The surface this nanobody covers on its target, a bacterial antitoxin of the HicB family, has two parts. One is a stretch of strand, with backbone groups available for hydrogen bonds. The other is a helix that mixes hydrophobic side chains with polar and acidic ones.

Target sequence: MTTKSRPKSLRLTAEVWKEGSMYTAYCRELDLASCGRTIEEAWNNLREVFQIFLKETSQKGTLKELLAEAGLMDQGDRIGRPEHFIGHLELPLPS

Starting nanobody: EVQLVESGGGLVQPGGSLRLSCAASGYTFQLYAQGWYRQAPGKGREFVAAIYPGGTTDYADSVKGRFTISRDNSKNTVYLQMNSLRAEDTAVYYCAAHRLGRNGERYWGQGTQVTVSS

Computed backbone of the complex, before any changes:
């Protein structure tokens, strides 16, 4: 039933890329994003978006369901996507 | 239900100022980018200004230095302070809200007329 401890953190993936004069920071698990004039600003703005999201969904009682729908699972000390590996594939273009 | 209600438009002389307001409801205000767009007769809707979650702002080149976007999170309201108005600023101004992300929603207000005439 209920365990003795709850996860102490939420682990999410964030990507940052440049679009015109702005950087976009994006979290695919929750489909949340923000923008900034530098990478650091975009990252920090996305962190604020997460904090707002967590507060609002917790107050509405929808947080647990939304995390589960995003594939974020209880991993003991954190909630996150299980067996999540990130990498780049580099393939030659056809001649 | 999402609602965006603009106000503050009107008739003003060149060089004058107006402050537009947009009262928002039906969504979590701070998670959305808030913005202003405008549409002049016979033209498409063009970007004017935006304020993003976390507070970063962006402006169209044509309004930089003259217009200022701001927001009051306690009132769920976004503002556009328009100074040094010109005839080419004449348009219907629309408030927009956009949850950024691949599948994010975008909402529009009904618009408010701004007319700058000499």
């Amino acid at each position: 039933m209920t365990t003795k401890s709850r996860p102490k953190s939420l682990r999410l993936t964030a990507e940052v890329w440049k679009e015109g004069s702005m950087y976009t920071a994006y979290c695919r698990e929750l489909d949340l994003a923000s923008c900034g004039r530098t990478i650091e600003e975009a990252w920090n703005n996305l962190r604020e978006v997460f904090q707002i999201f967590l507060k609002e969904t917790s107050q509405k009682g929808t947080l647990k369901e939304l995390l589960a729908e995003a594939g974020l699972m209880d991993q003991g000390d954190r909630i996150g996507r299980p067996e999540h590996f990130i990498g780049h594939l580099e393939l030659p273009l056809p001649s | 239900e999402v609602q965006l209600v603009e106000s503050g438009g009107g008739l003003v002389q060149p060089g004058g100022s107006l402050r537009l307001s947009c009262a928002a409801s039906g969504y979590t205000f701070q998670l959305y980018a808030q913005g202003w767009y405008r549409q002049a007769p016979g033209k498409g809707r063009e970007f004017v200004a935006a304020i993003y979650p976390g507070g970063t702002t962006d402006y169209a080149d044509s309004v930089k230095g003259r217009f200022t976007i701001s927001r009051d999170n306690s009132k769920n309201t976004v503002y556009l302070q328009m100074n040094s108005l010109r005839a080419e600023d004449t348009a219907v101004y629309y408030c927009a809200a956009h949850r950024l992300g691949r599948n994010g929603e975008r909402y529009w207000g009904q618009g408010t007329q701004v007319t700058v005439s000499s």

Residues are numbered sequentially along each chain, not by an antibody scheme. CDR1 lies against the target's helix around I52, CDR2 spans S34 to R37 and the nearby helical turns, and CDR3 reaches D31 and A33. All structures and changes in binding here are computed predictions, not observations. Each variant is compared with the baseline, the best design up to that point.

What does R102→L do in CDR3? Predicted binding is weaker. The binder's R102 hydrogen-bonds to the target's D31 through its backbone, while the variant has no reliable pose. Leucine keeps that backbone, so the contact alone does not explain the loss, though a positive charge may suit the acidic surroundings.

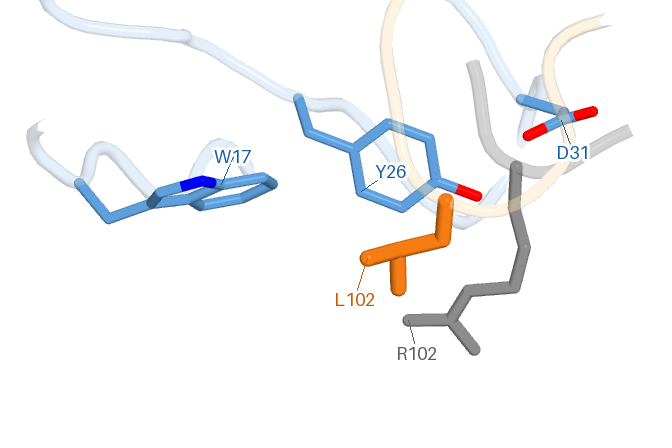
R102→L near the target's W17, Y26 and D31, with the old side chain gray, the new one orange and target residues blue. Throughout, dashed lines are the polar contacts of just the one model drawn; the text goes by what most predictions agree on, which may be fewer bonds.

How does G54→D fare in CDR2? It scores far below the baseline. The glycine only grazes the target's N45 and E48, and with aspartate the model cannot place the binder confidently. The new side chain probably crowds the helix and brings a negative charge toward E48.

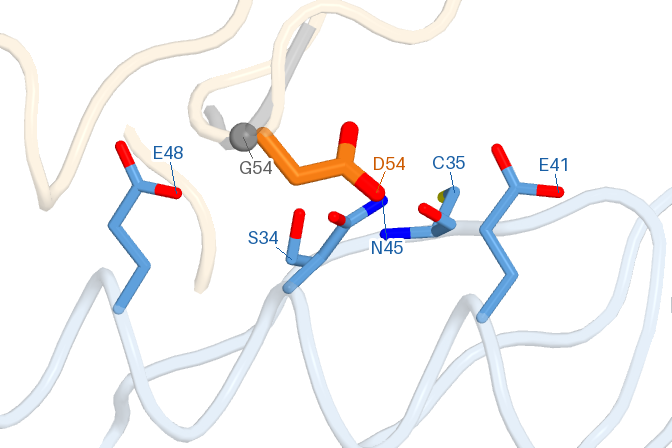
G54→D, laid onto the earlier pose, near the target's N45 and E48.

What comes of R99→Y in CDR3? Predicted binding is stronger, and the substitution is carried forward. Arginine forms a salt bridge with the target's D31 and a hydrogen bond to its backbone, and tyrosine keeps only the hydrogen bond. Elsewhere, the binder's T56 stops packing on the target's M22, and its N103 loses a backbone hydrogen bond to D31. These losses do not explain the gain, but the salt bridge is evidently dispensable in the model.

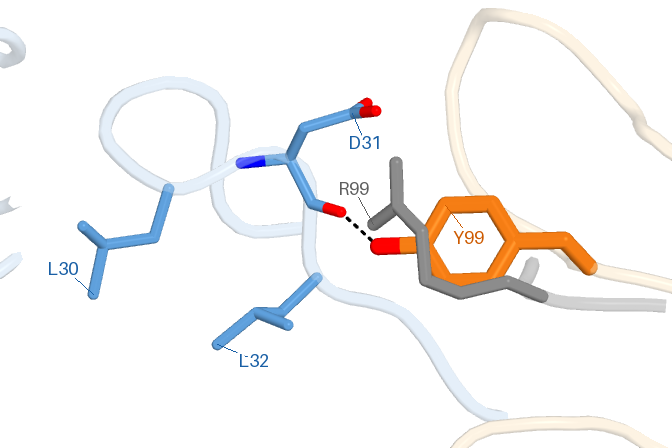
R99→Y beside the target's L30, D31 and L32.

And Y52→T, in CDR2? This variant falls far below the new baseline. Tyrosine rests against the target's sulfur-containing M22 and C35, whereas threonine yields no dependable pose. Its hydroxyl, close to the backbone, may be poorly suited to this nonpolar patch.

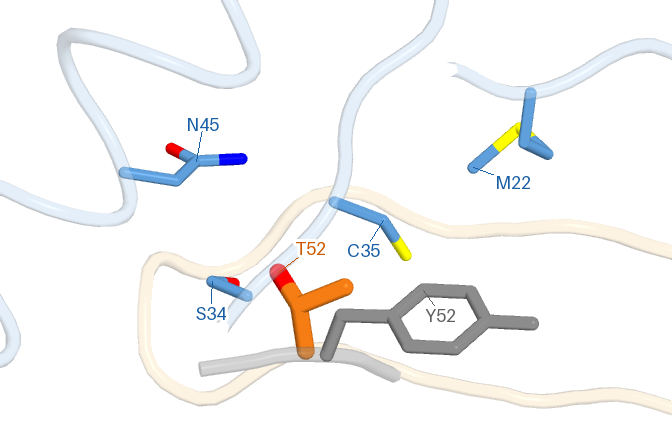
Y52→T, laid onto the earlier pose, near the target's M22 and C35.

What happens with T56→V, also in CDR2? Predicted binding is much weaker, and the pose becomes uncertain. The threonine nestles against the target's G36, R37 and E41 and hydrogen-bonds to E41 and N45. Valine has nearly the same shape with a methyl in place of the hydroxyl, which points to those hydrogen bonds as the important feature.

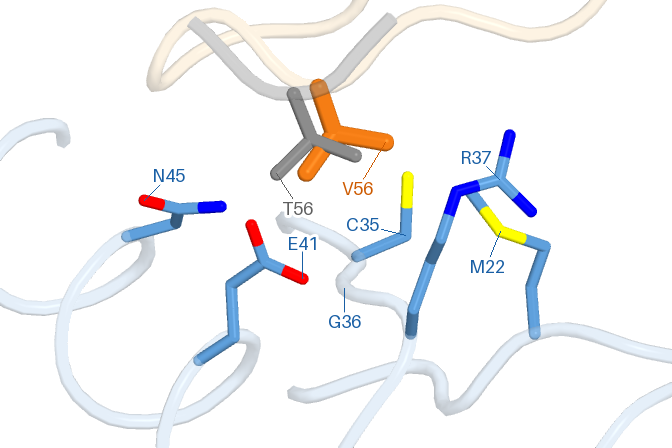
T56→V among the target's G36, R37, E41 and N45.

Where does Y52→F land? It scores about level with the baseline, which keeps its tyrosine. Phenylalanine covers the target's M22 and C35 just as tyrosine does. The hydroxyl at the ring's tip therefore seems to add little to what is essentially a hydrophobic contact.

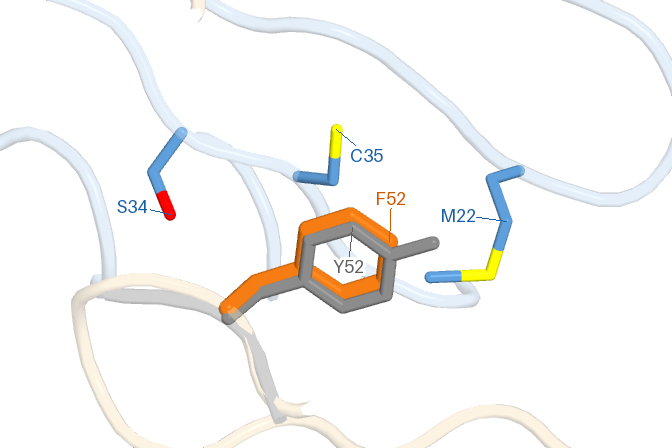
Y52→F beside the target's M22, S34 and C35.

What is the effect of L100→P in CDR3? The variant scores far below the baseline. Leucine lies across A33 and S34 on the target's strand, and with proline no convincing complex emerges. Proline has less reach and restricts the backbone, so it may both give up that packing and distort the loop.

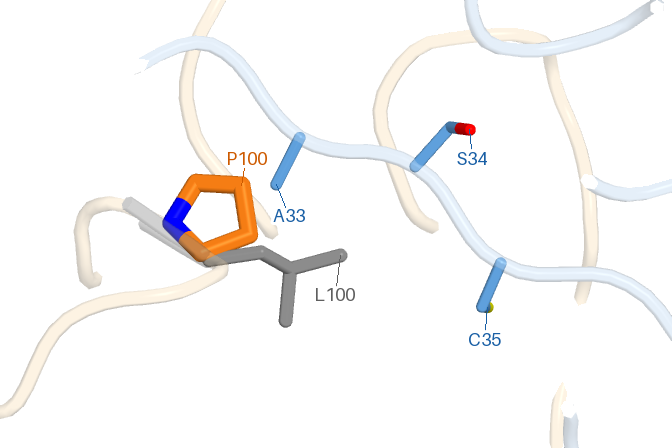
L100→P by the target's A33, S34 and C35.

How about T28→D in CDR1? Predicted binding weakens. Threonine packs against the target's E56, and aspartate puts a second negative charge close to that glutamate. The binder's R102 gains contact with the target's Y26, but the likely repulsion appears to matter more.

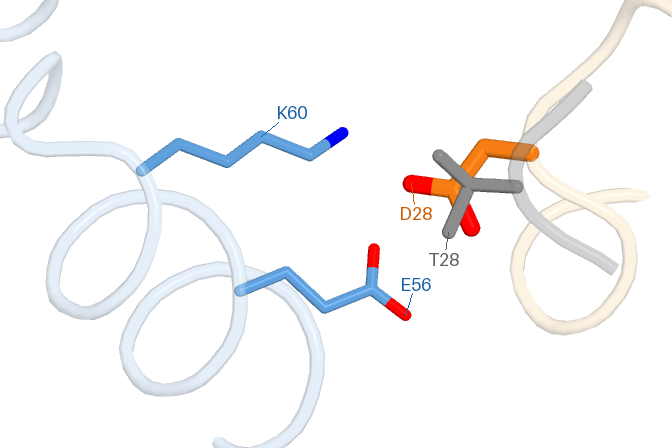
T28→D near the target's E56 and K60.

What does L100→N bring? Predicted binding is far weaker, with no trustworthy pose. Asparagine is close to leucine in size, but offers a polar amide where leucine covers the target's A33 and S34. Together with the proline result, this suggests that the position needs a nonpolar side chain with enough reach.

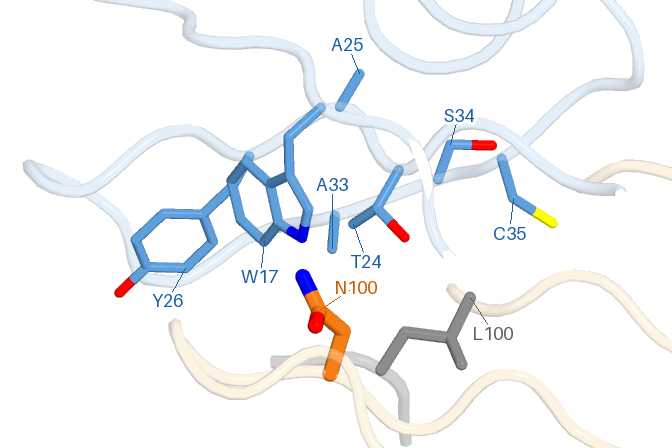
L100→N near the target's Y26, A33 and S34.

How does Y52→W compare? It scores well below the baseline, a large drop. Tyrosine's packing on the target's M22 and C35 gives way to an uncertain pose. Since phenylalanine is tolerated, tryptophan's double ring is probably too bulky for the space.

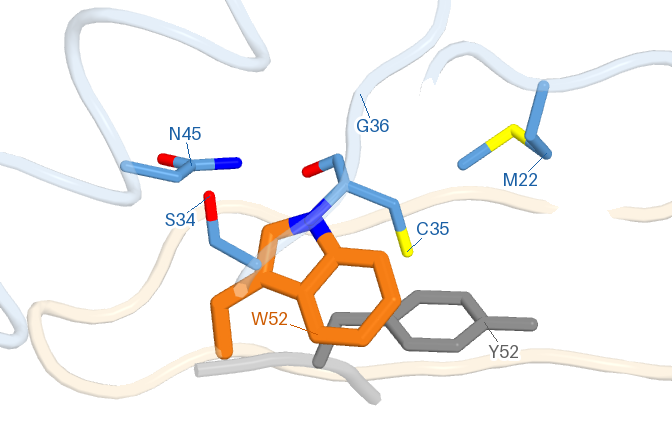
Y52→W near the target's M22, C35 and G36.

What follows from G101→Y in CDR3? Predicted binding becomes much weaker. Glycine sits at the edge of contact with the target's Y26, D31 and A33, and the tyrosine variant cannot be placed reliably. Sparse contact need not mean spare room: glycine may let the loop approach closely, or bend as other residues cannot.

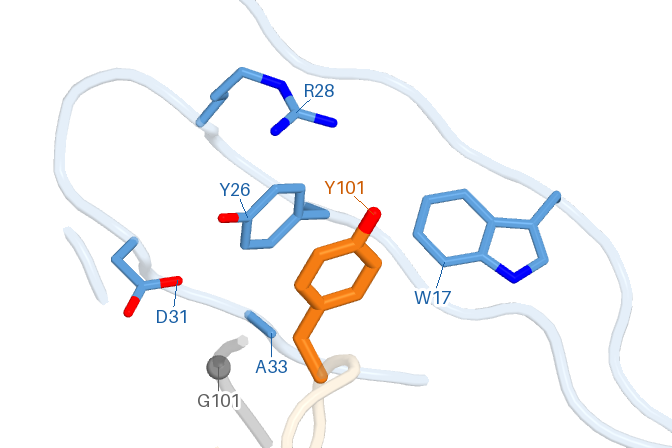
G101→Y near the target's Y26, D31 and A33.

And what of N103→K, further along that loop? It scores above the baseline and is kept alongside Y99. The asparagine by now only brushes the target's D31, whereas lysine restores a backbone hydrogen bond to it. The binder's R102 also comes to rest on the target's Y26. Added positive charge may help near D31, though no salt bridge appears.

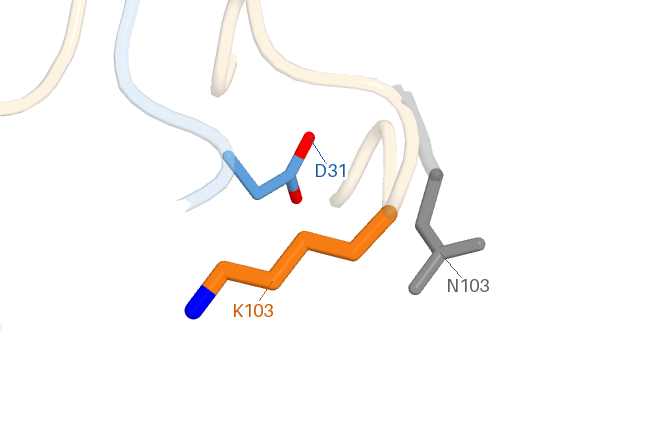
N103→K beside the target's D31.

What does Y52→V do? Predicted binding is stronger, so valine joins Y99 and K103 in the baseline. It keeps tyrosine's contact with the target's C35 and gives up M22. Meanwhile the binder's L100 gains packing on the target's A33, and its P53 loses packing on S34. These small exchanges do not clearly explain the gain. Valine resembles threonine in shape, so their opposite outcomes suggest that a nonpolar surface matters more than a ring, although they are tested on different baselines.

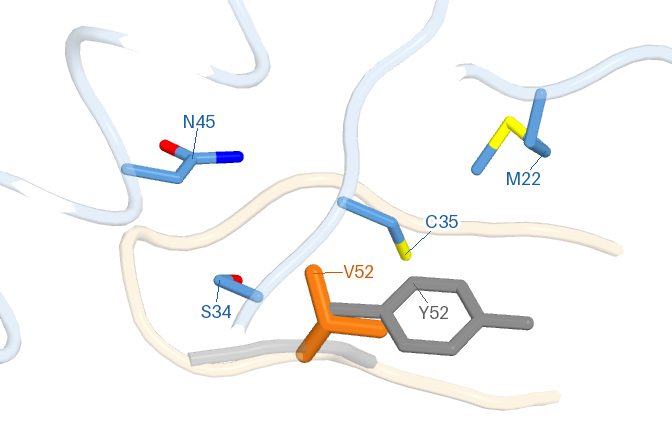
Y52→V near the target's M22, S34 and C35.

How does G101→L turn out? The variant scores far below the baseline. Glycine's faint contact with the target's Y26, D31 and A33 is again replaced by an unreliable pose. Leucine and tyrosine both add bulk and limit the backbone's freedom, and either effect could be responsible.

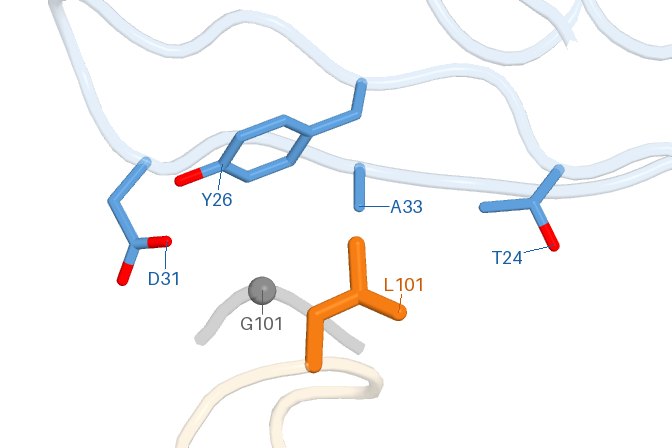
G101→L, laid onto the earlier pose, near the target's Y26, D31 and A33.

What results from T56→R? Predicted binding is far weaker, and the model settles on no pose. Arginine could in principle pair with the target's E41, but it is much longer than threonine and would bring positive charge near the target's R37. As with valine, the likely cost is the loss of a compact hydroxyl placed to bond with E41 and N45.

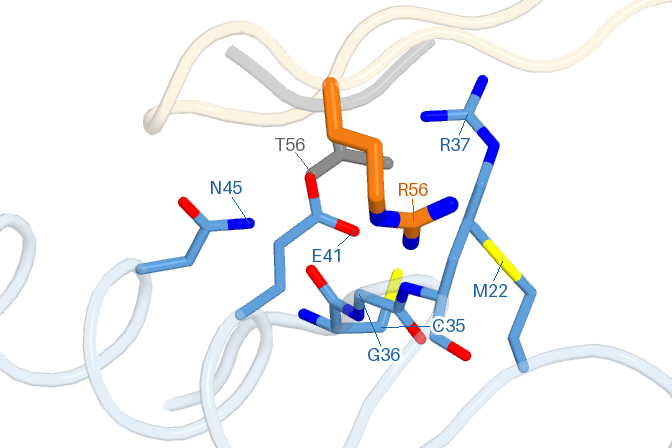
T56→R, laid onto the earlier pose, near the target's R37, E41 and N45.

What about Q30→E in CDR1? It scores far below the baseline. Glutamine packs on the target's I52, while glutamate holds no consistent contact and the binder shifts position. The two are similar in shape, so charge is the likely cause, on a helix that already carries E48 and E56.

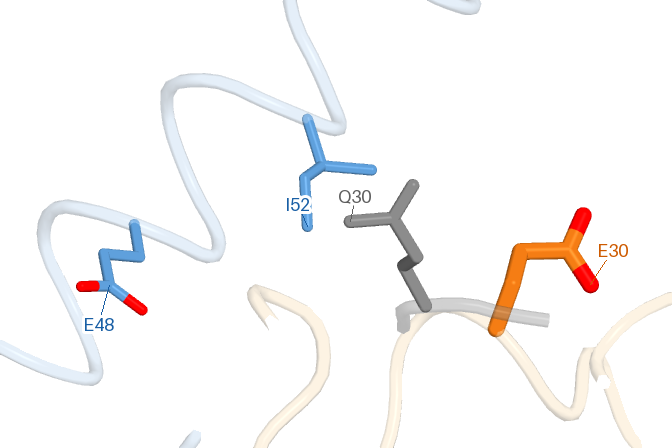
Q30→E near the target's E48 and I52.

The best design overall combines R99→Y, N103→K and Y52→V. It scores far above the starting nanobody, and its predicted interface is moderately confident.

Final nanobody: EVQLVESGGGLVQPGGSLRLSCAASGYTFQLYAQGWYRQAPGKGREFVAAIVPGGTTDYADSVKGRFTISRDNSKNTVYLQMNSLRAEDTAVYYCAAHYLGRKGERYWGQGTQVTVSS

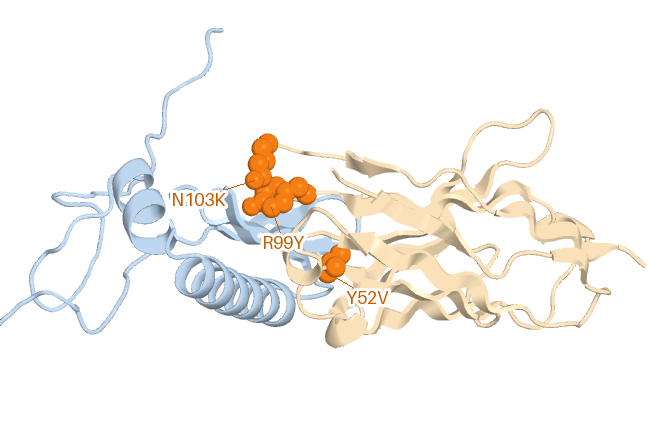
The final complex, with the target pale blue, the binder pale orange and the side chains that differ from the start as orange spheres.

So what does this target want from a binder? Around its D31, the predictions favor hydrogen bonds from Y99 and from the backbones of R102 and K103, with R102 also resting on the target's Y26. They favor leucine at binder position 100, over the target's A33 and S34, and glycine at 101. In CDR2 they favor a compact nonpolar residue at 52 against the target's C35, glycine at 54, and threonine at 56 to bond with the target's E41 and N45. The binder's P53 and T57 add backbone hydrogen bonds to the target's S34 and R37, and its L31 covers the target's V49 and I52, though none of these three is varied. Uncharged T28 and Q30 complete the contact with the helix.

The predictions disfavor acidic residues at binder positions 28, 30 and 54, all near the target's glutamate-bearing helix. They also weigh against bulk at 101, threonine or tryptophan at 52, proline or asparagine at 100, leucine at 102, and giving up the small hydroxyl-bearing side chain at 56.